# Nanobody mutations at a Bradyrhizobium DUF6636 domain

The site on this DUF6636 domain-containing protein from Bradyrhizobium posed a problem of mixed chemistry. Its strands and adjoining loops set aromatic and aliphatic side chains among charged and amide groups, so a binder had to cover nonpolar surface without stranding polar groups that need partners.

Target sequence: MVCQFYTDNGQGVLRCDIMNMETRPRRPADCDLDYGHAFEMSAKGNAERICTGDTVMDPSLPVLAYGEVWRRAGFTCRSEQAGLTCFNAMQHGFSLARGKQELF

Starting nanobody (VHH) sequence: QVQLQESGGGLVQAGGSLRLSCAASGSTSNIRVSGWYRQAPGKEREFVATILSSGIIFYADSVKGRFTISRDNAKNTVYLQMNSLKPEDTAVYYCAVVVATDSTGDNNYNYWGQGTQVTVSS

Backbone model:
């Protein structure tokens, strides 16, 4: 899994891609691009699985060892054996593993 | 709707301990995340600790090793055990939860308690 942190109009955004999934979700009718691999949240908003044709090309997060924590701009991420969990300052976020992707 | 009620705040001397409680009532079956935040005067609200329904726990670096978050699912209550308290821990402590309403995650709702004051005297 690869993640990028960037600012959009002064607001932090965290984008993470997972390319190796056991089950890919059904594409929404309003999505003309790839759907399923990309997850995004702003610093205070809900996390979303987004419609996008690109992937993270310039990751901002280091490769995390199991149990290692990354924090920036109100985001917190930790790598677990099962996958990656990230959340923002409002406790919204995602848990990404090969077998399951959850938004919270 | 979910209602949150904090308790356990108060005045304590440095080095002391307090245990905060957050009782959740209402539509509590879909709580995915429970956590504690704090806000000192003139500062932004900051993360303290969180516990996911999966059991995954996170702490802020400033409290790791001194504070422990736990949950009693039978009572729908989340606790924050605060040991070795310091004057810089003085703040209003807020309980917060995230409740899922569907499987897509688009309608997750964040609920906050009213807060409980913790004052650590030197």
């Amino acid at each position: 899994m690869v993640c990028q942190f960037y600012t959009d109009n002064g607001q932090g955004v965290l984008r993470c891609d997972i390319m190796n999934m056991e089950t890919r979700p059904r594409r929404p009718a309003d999505c003309d691009l790839d759907y399923g691999h990309a997850f995004e949240m702003s610093a205070k908003g809900n996390a979303e699985r987004i419609c996008t044709g690109d992937t993270v090309m310039d990751p901002s997060l280091p490769v995390l060892a199991y149990g290692e924590v990354w924090r920036r701009a109100g985001f917190t991420c930790r790598s677990e054996q099962a996958g990656l969990t990230c959340f923002n300052a409002m406790q919204h976020g995602f848990s990404l593993a090969r077998g399951k992707q959850e938004l919270f | 709707q979910v209602q949150l009620q904090e308790s356990g705040g108060g005045l304590v001397q440095a080095g002391g301990s307090l245990r905060l409680s957050c009782a959740a009532s209402g539509s509590t079956s879909n709580i995915r995340v429970s956590g504690w935040y704090r806000q000192a005067p003139g500062k932004e609200r900051e993360f303290v600790a969180t516990i996911l329904s999966s059991g995954i726990i996170f702490y802020a670096d400033s409290v790791k090793g001194r504070f422990t978050i736990s949950r009693d699912n039978a009572k729908n209550t989340v606790y924050l055990q605060m040991n070795s308290l310091k004057p810089e821990d003085t703040a209003v402590y807020y309980c917060a939860v995230v409740v899922a309403t569907d499987s897509t995650g688009d309608n997750n709702y964040n609920y906050w308690g009213q807060g409980t004051q913790v004052t650590v005297s030197s």

All structures and binding outcomes below are predictions from modelled interfaces, not measurements. Numbering is sequential along each chain and follows no antibody scheme. Residues belong to the binder unless identified as the target's.

In the starting model, CDR2 and nearby framework covered target R71, T76, R78, T85 and F87, while CDR1 and CDR3 converged on target Q91 and F104. Each variant was compared with the baseline, the best design up to that point.

## 1. G35->T/I57->D

After G35->T/I57->D, the binder was predicted to bind far more loosely. G35 in CDR1 and I57 in CDR2 had made hydrogen bonds through their backbones to target Q91 and R78, respectively. The variant could not be placed reliably, so its contacts were unknown. Threonine may have crowded the approach to target Q91, and aspartate's potential to pair with arginine brought no evident rescue. The starting design remained the baseline.

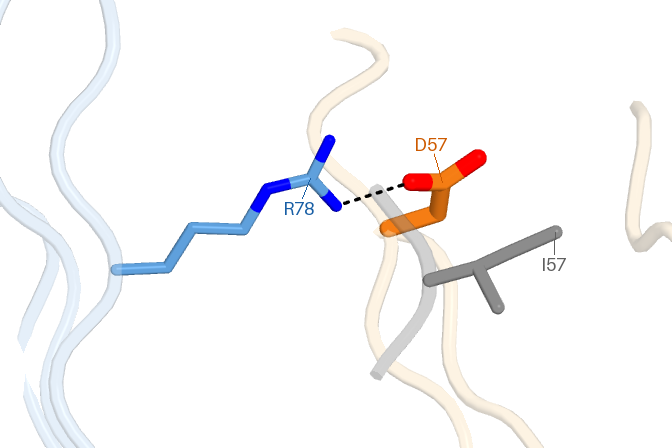
I57->D beside target R78, with the old side chain gray, the new one orange and target residues blue. Here and below, any dashes link polar atoms that lie close in one sampled model; the discussion ignores those that don't recur across predictions.

## 2. T104->L/N108->S

With T104->L/N108->S in CDR3, binding was expected to be severely compromised. T104 had only grazed target L103, but N108 had hydrogen-bonded to the backbone of target L103 and F104 and rested against the latter's ring. No dependable pose emerged. The shorter serine may have lacked the necessary reach, although leucine could also have disturbed the loop. Neither mutation was kept.

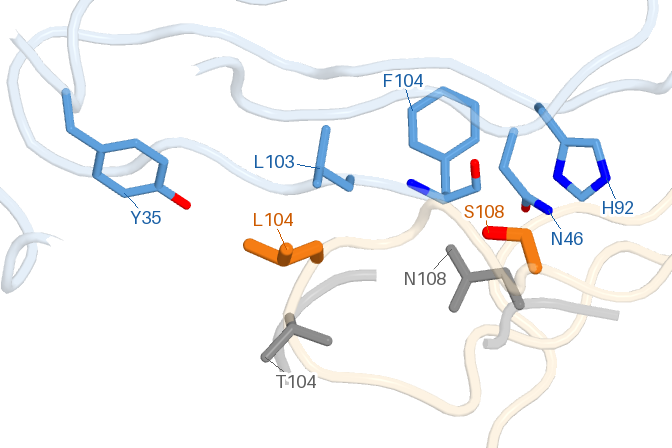
N108->S and T104->L laid onto the earlier pose, with target Y35, N46, H92, L103 and F104.

## 3. R32->L/N110->P

Once R32->L/N110->P was introduced, the predicted interaction weakened. R32 in CDR1 had formed a salt bridge with target E102 and lain against target F104, while N110 in CDR3 had bonded to the backbone of target M90. The variant's placement was uncertain. Leucine cannot form a salt bridge, and proline restricts the backbone and donates no hydrogen bond, so either could have been responsible. The baseline stood.

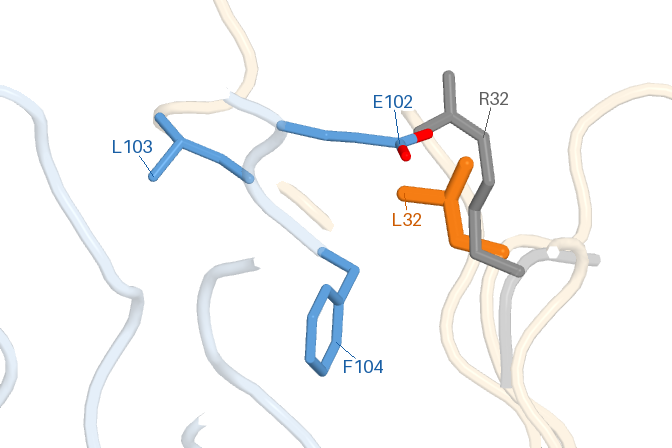
R32->L near target E102, L103 and F104.

## 4. R32->K/V97->T

The combination R32->K/V97->T enhanced predicted binding. K32 preserved both the salt bridge to target E102 and the packing on target F104, consistent with a position suited to a positive charge on a long aliphatic stem. In CDR3, T97 made only marginal contact with target Q91, as valine had. These similar contacts did not explain the gain or assign it to either mutation. The variant became the baseline.

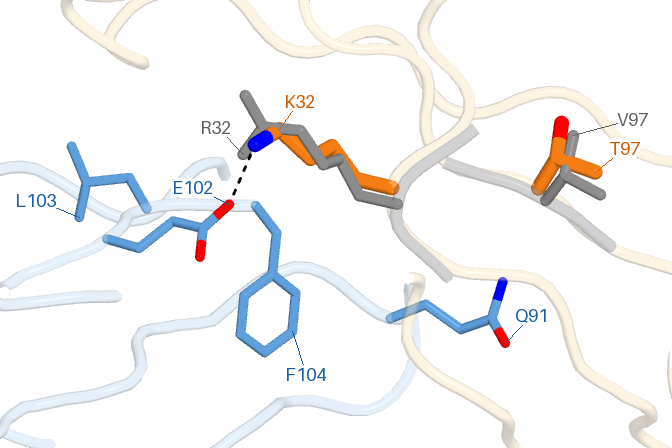
R32->K and V97->T with target Q91, E102, L103 and F104.

## 5. V98->Q/D106->Q

The predicted consequence of V98->Q/D106->Q was roughly preserved binding. In CDR3, V98 had packed against target Q91, H92 and F104. Q98 retained the phenylalanine contact and hydrogen-bonded to target H92 and the backbone of target Q91. D106 had merely skirted target N46 and L103, whereas Q106 bonded through its backbone to target N46, packed on target E48 and L103, and bonded to the backbone of target R49.

Elsewhere, N110 gained hydrogen bonds to target Q91 and H92, and T50 lost its bond to target Q91. The added polar contacts may only have repaid the cost of removing those groups from water. The baseline was retained.

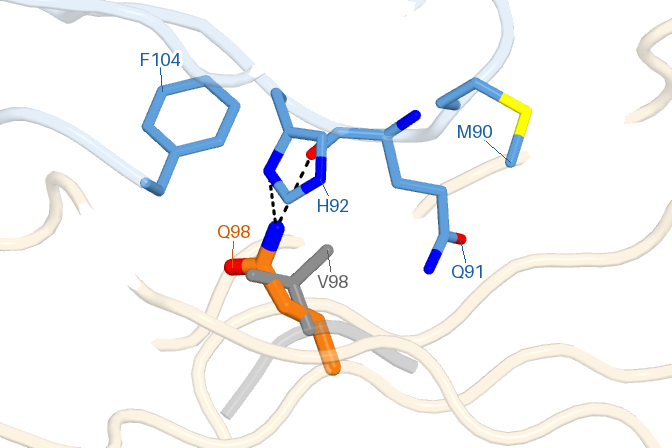
V98->Q among target M90, Q91, H92 and F104.

## 6. G35->N/L52->Y

For G35->N/L52->Y, the prediction was a large loss of affinity. G35 had bonded through its backbone to target Q91, and L52 in CDR2 had packed on target F104. Modelling yielded no trustworthy arrangement. Both replacements added bulk, which may have prevented close approach, and tyrosine also brought a hydroxyl to a nonpolar contact. Both were discarded.

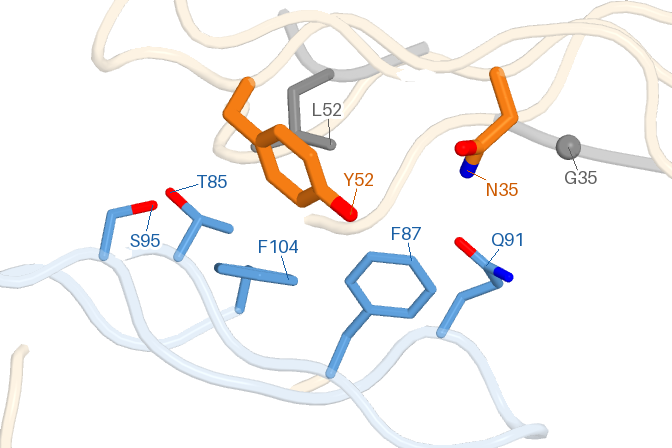
L52->Y and G35->N with target T85, F87, Q91, S95 and F104.

## 7. F58->P/N108->F

After F58->P/N108->F, the nanobody was predicted to bind much less tightly. F58 in CDR2 had spanned target T76, R78, T85 and F87. In this baseline, N108 bonded through its backbone to target N46 and packed on target F104. The variant had no reliable pose. Proline would remove the broad aromatic face and could distort the CDR2 strand, while phenylalanine might fit poorly at 108. The baseline was unchanged.

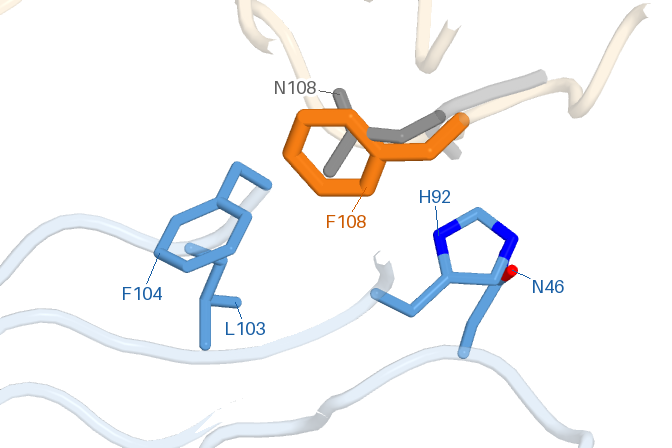
N108->F laid onto the earlier pose, with target N46, H92, L103 and F104.

## 8. Y109->E/N110->L

With Y109->E/N110->L in CDR3, binding was expected to improve. N110 had both packed on target M90 and bonded to its backbone, and L110 kept only the packing. Leucine plausibly suited the nonpolar methionine side chain well enough to make that bond dispensable. Position 109 stayed at the fringe of target H92 as either tyrosine or glutamate. Their separate contributions were unresolved, and both mutations entered the baseline.

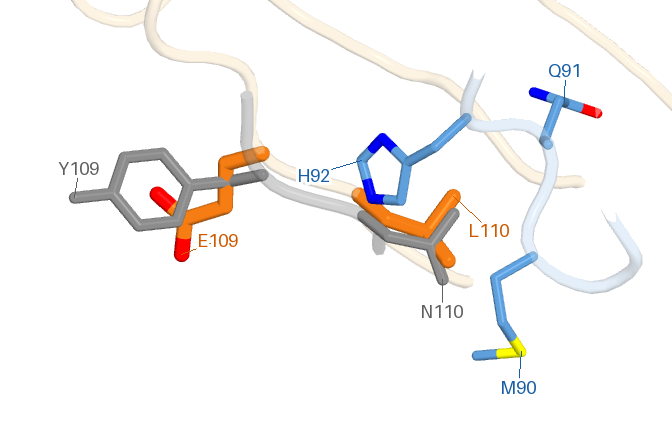
N110->L and Y109->E near target M90, Q91 and H92.

## 9. G35->R/L110->I

Once G35->R/L110->I was introduced, the modelled interaction weakened sharply. G35 had only slight contact with target Q91 in this baseline. R35 packed on that residue and bonded to its backbone, but the pose shifted. I110 lost leucine's packing on target M90 and found no stable replacement.

F47 gained packing on target Q91, I56 gained packing on target E80, and G105 formed a backbone-to-backbone bond with target L103. However, K32 left target F104, and target Q91 lost its packing with V33 and its backbone bond with Y37. Arginine's bulk may have displaced the binder, or isoleucine's earlier branching may have spoiled the fit. The variant was set aside.

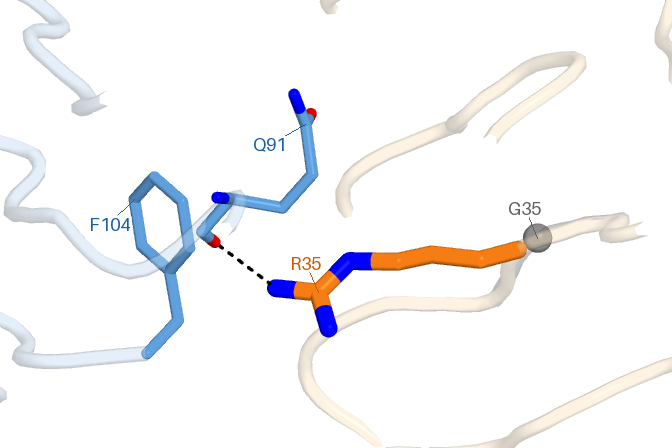
G35->R with target Q91 and F104, the old binder laid onto the new pose.

## 10. I56->L/F58->D

The CDR2 pair I56->L/F58->D greatly diminished predicted binding. I56 had lain at the edge of target R78, E80 and T85, while F58 covered target T76, R78, T85 and F87. No credible pose was obtained. The loss of the ring was the likelier cause, since a small carboxylate could not cover that surface even with an arginine nearby. Neither mutation was carried forward.

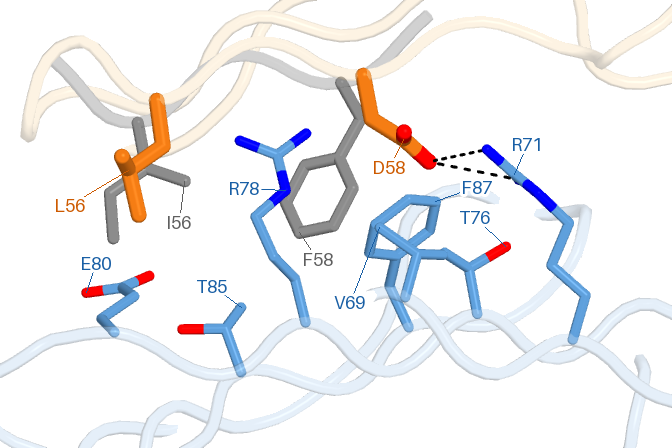
F58->D and I56->L with target V69, R71, T76, R78, E80, T85 and F87.

## 11. S34->Q/N108->M

The expected consequence of S34->Q/N108->M was weakened binding. Position 34 in CDR1 remained peripheral to target Q91. M108 kept asparagine's backbone bond to target N46 and its packing on target F104, and added packing on target L103. Elsewhere, K32 and Y37 lost their bonds to the backbone of target L103 and Q91, respectively, and V98 lost contact with target F104. The longer side chains may have gained local contact at their neighbours' expense. The baseline stood.

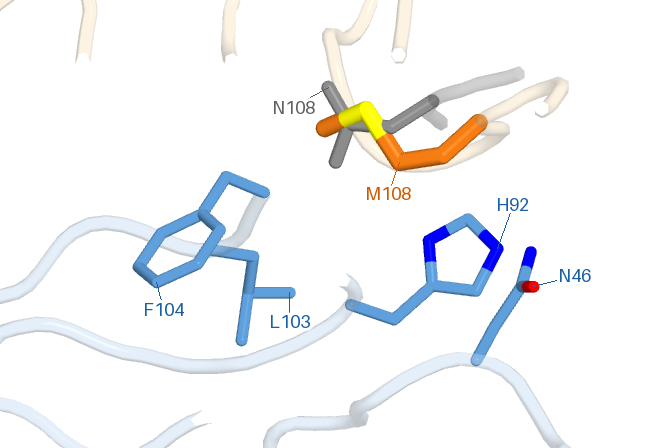
N108->M among target N46, H92, L103 and F104.

## 12. I56->N/A96->L

For I56->N/A96->L, affinity was predicted to fall substantially. I56 had only brushed target R78, E80 and T85, whereas the backbone of A96 in CDR3 had bonded to target Q91. The variant could not be positioned with confidence. Leucine may have crowded the space around that glutamine, though an effect of asparagine on CDR2 could not be excluded. Both mutations were dropped.

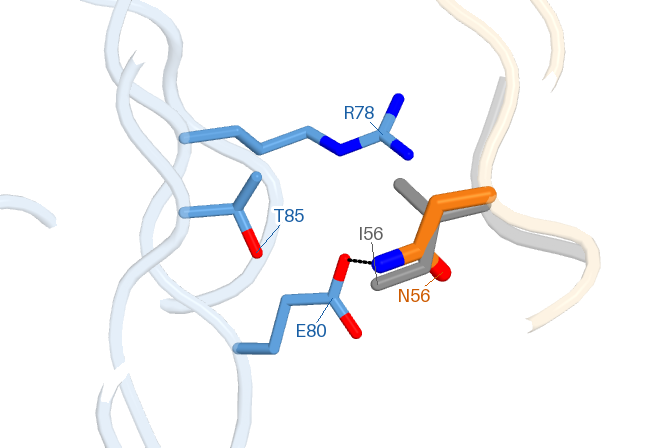
I56->N near target R78, E80 and T85.

## 13. V33->A/N107->K

After V33->A/N107->K, the binder was predicted to bind more tightly. V33 in CDR1 had packed on target Q91 and F104. A33 gave up the phenylalanine contact but still packed on target Q91 and now bonded to it through its backbone. K32 also gained packing on target E102. Position 107 in CDR3 made no persistent target contact before or after. The smaller alanine may have let CDR1 settle closer, although an indirect effect of lysine remained possible. This variant became the baseline.

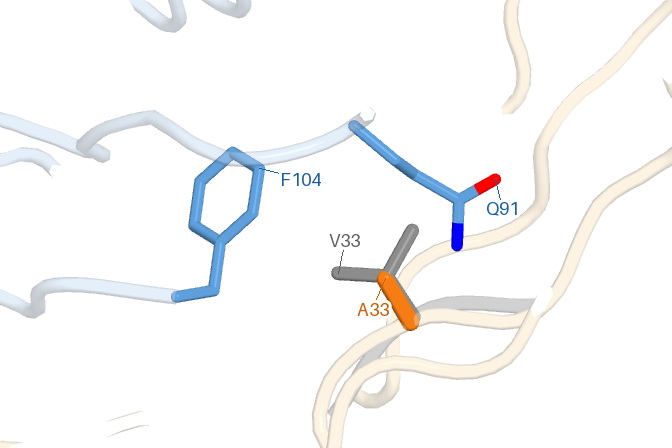
V33->A beside target Q91 and F104.

## 14. G35->N/Y59->R

With G35->N/Y59->R, binding was expected to be heavily impaired. N35 packed on target Q91, which glycine had scarcely contacted, and F47 also reached that residue. In CDR2, R59 lost the backbone bond that Y59 had made to target R71 and remained only marginally in contact. Packing also disappeared between A33 and target Q91, Y37 and target A89, and T50 and target F87. Crowding at 35 and repulsion between the arginines were both plausible causes. The baseline was retained.

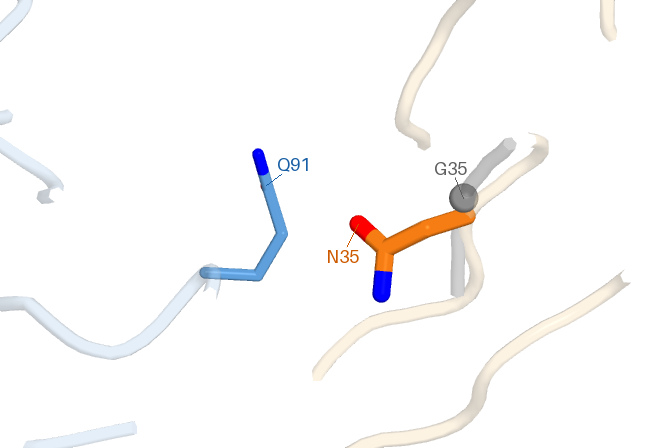
G35->N beside target Q91.

## 15. A33->K/F58->E

Once A33->K/F58->E was introduced, the computed interaction became far weaker. A33 had packed on target Q91 and bonded to it through its backbone, and F58 had lain across target T76, R78, T85 and F87. The resulting pose was unreliable. Lysine may have been too long for the space at 33, while glutamate, like proline and aspartate, offered no aromatic face at 58. Neither was kept.

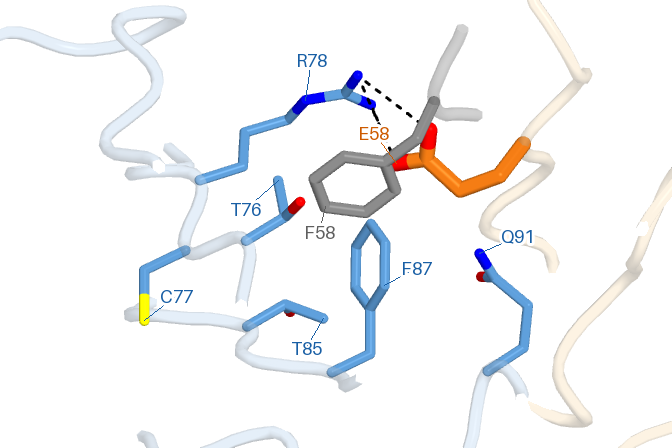
F58->E with target T76, C77, R78, T85, F87 and Q91.

## 16. N108->F/L110->G

The CDR3 pair N108->F/L110->G markedly diminished predicted binding. N108 had contacted target N46 and F104, and L110 had packed on target M90. No convincing complex was modelled. Glycine removed the side chain that met the methionine and probably loosened the loop, while phenylalanine again may have fitted poorly at 108. The baseline was unchanged.

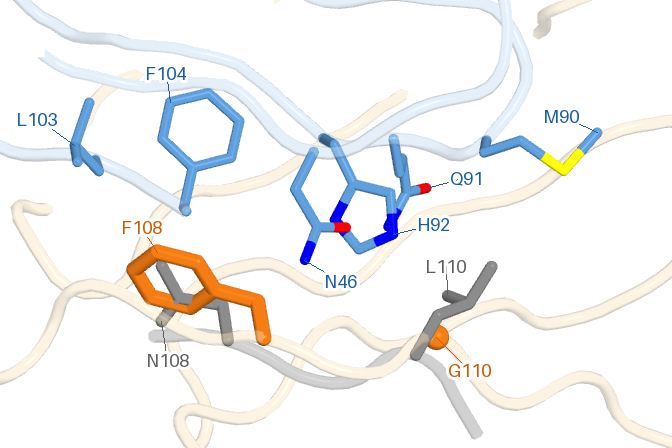
N108->F and L110->G with target N46, M90, Q91, H92, L103 and F104.

## Best design and target preferences

The best design was variant 13, which carried R32->K/V33->A/V97->T/N107->K/Y109->E/N110->L. It was predicted to bind far better than the starting nanobody, although confidence in its interface was only moderate.

Final sequence: QVQLQESGGGLVQAGGSLRLSCAASGSTSNIKASGWYRQAPGKEREFVATILSSGIIFYADSVKGRFTISRDNAKNTVYLQMNSLKPEDTAVYYCATVVATDSTGDKNELYWGQGTQVTVSS

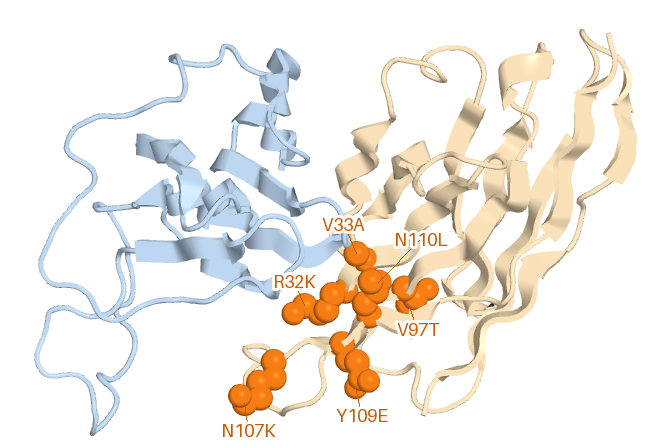
The whole final complex, with the target pale blue, the binder pale orange and side chains that differ from the start as orange spheres.

Because mutations came in pairs, preferences at individual positions remained inferences. The predictions favored a close fit around target Q91, with small residues at 33, 35 and 96 and with Y37 bonding to the target backbone. They also favored nonpolar cover for the adjoining surface: F58 across target T76, R78, T85 and F87, F47 and T50 on target F87, L52 and V98 on target F104, and L110 and W112 on target M90.

The favored polar contacts were salt bridges from K32 to target E102 and from D61 to target R71, together with backbone bonds from I57, Y59 and N108 to target R78, R71 and N46, respectively. The predictions argued against adding a side chain at 35, replacing the ring at 58 with an acid or proline, or exchanging N108 for serine or a large hydrophobic residue. They also disfavored new local contacts that came at the cost of the surrounding fit.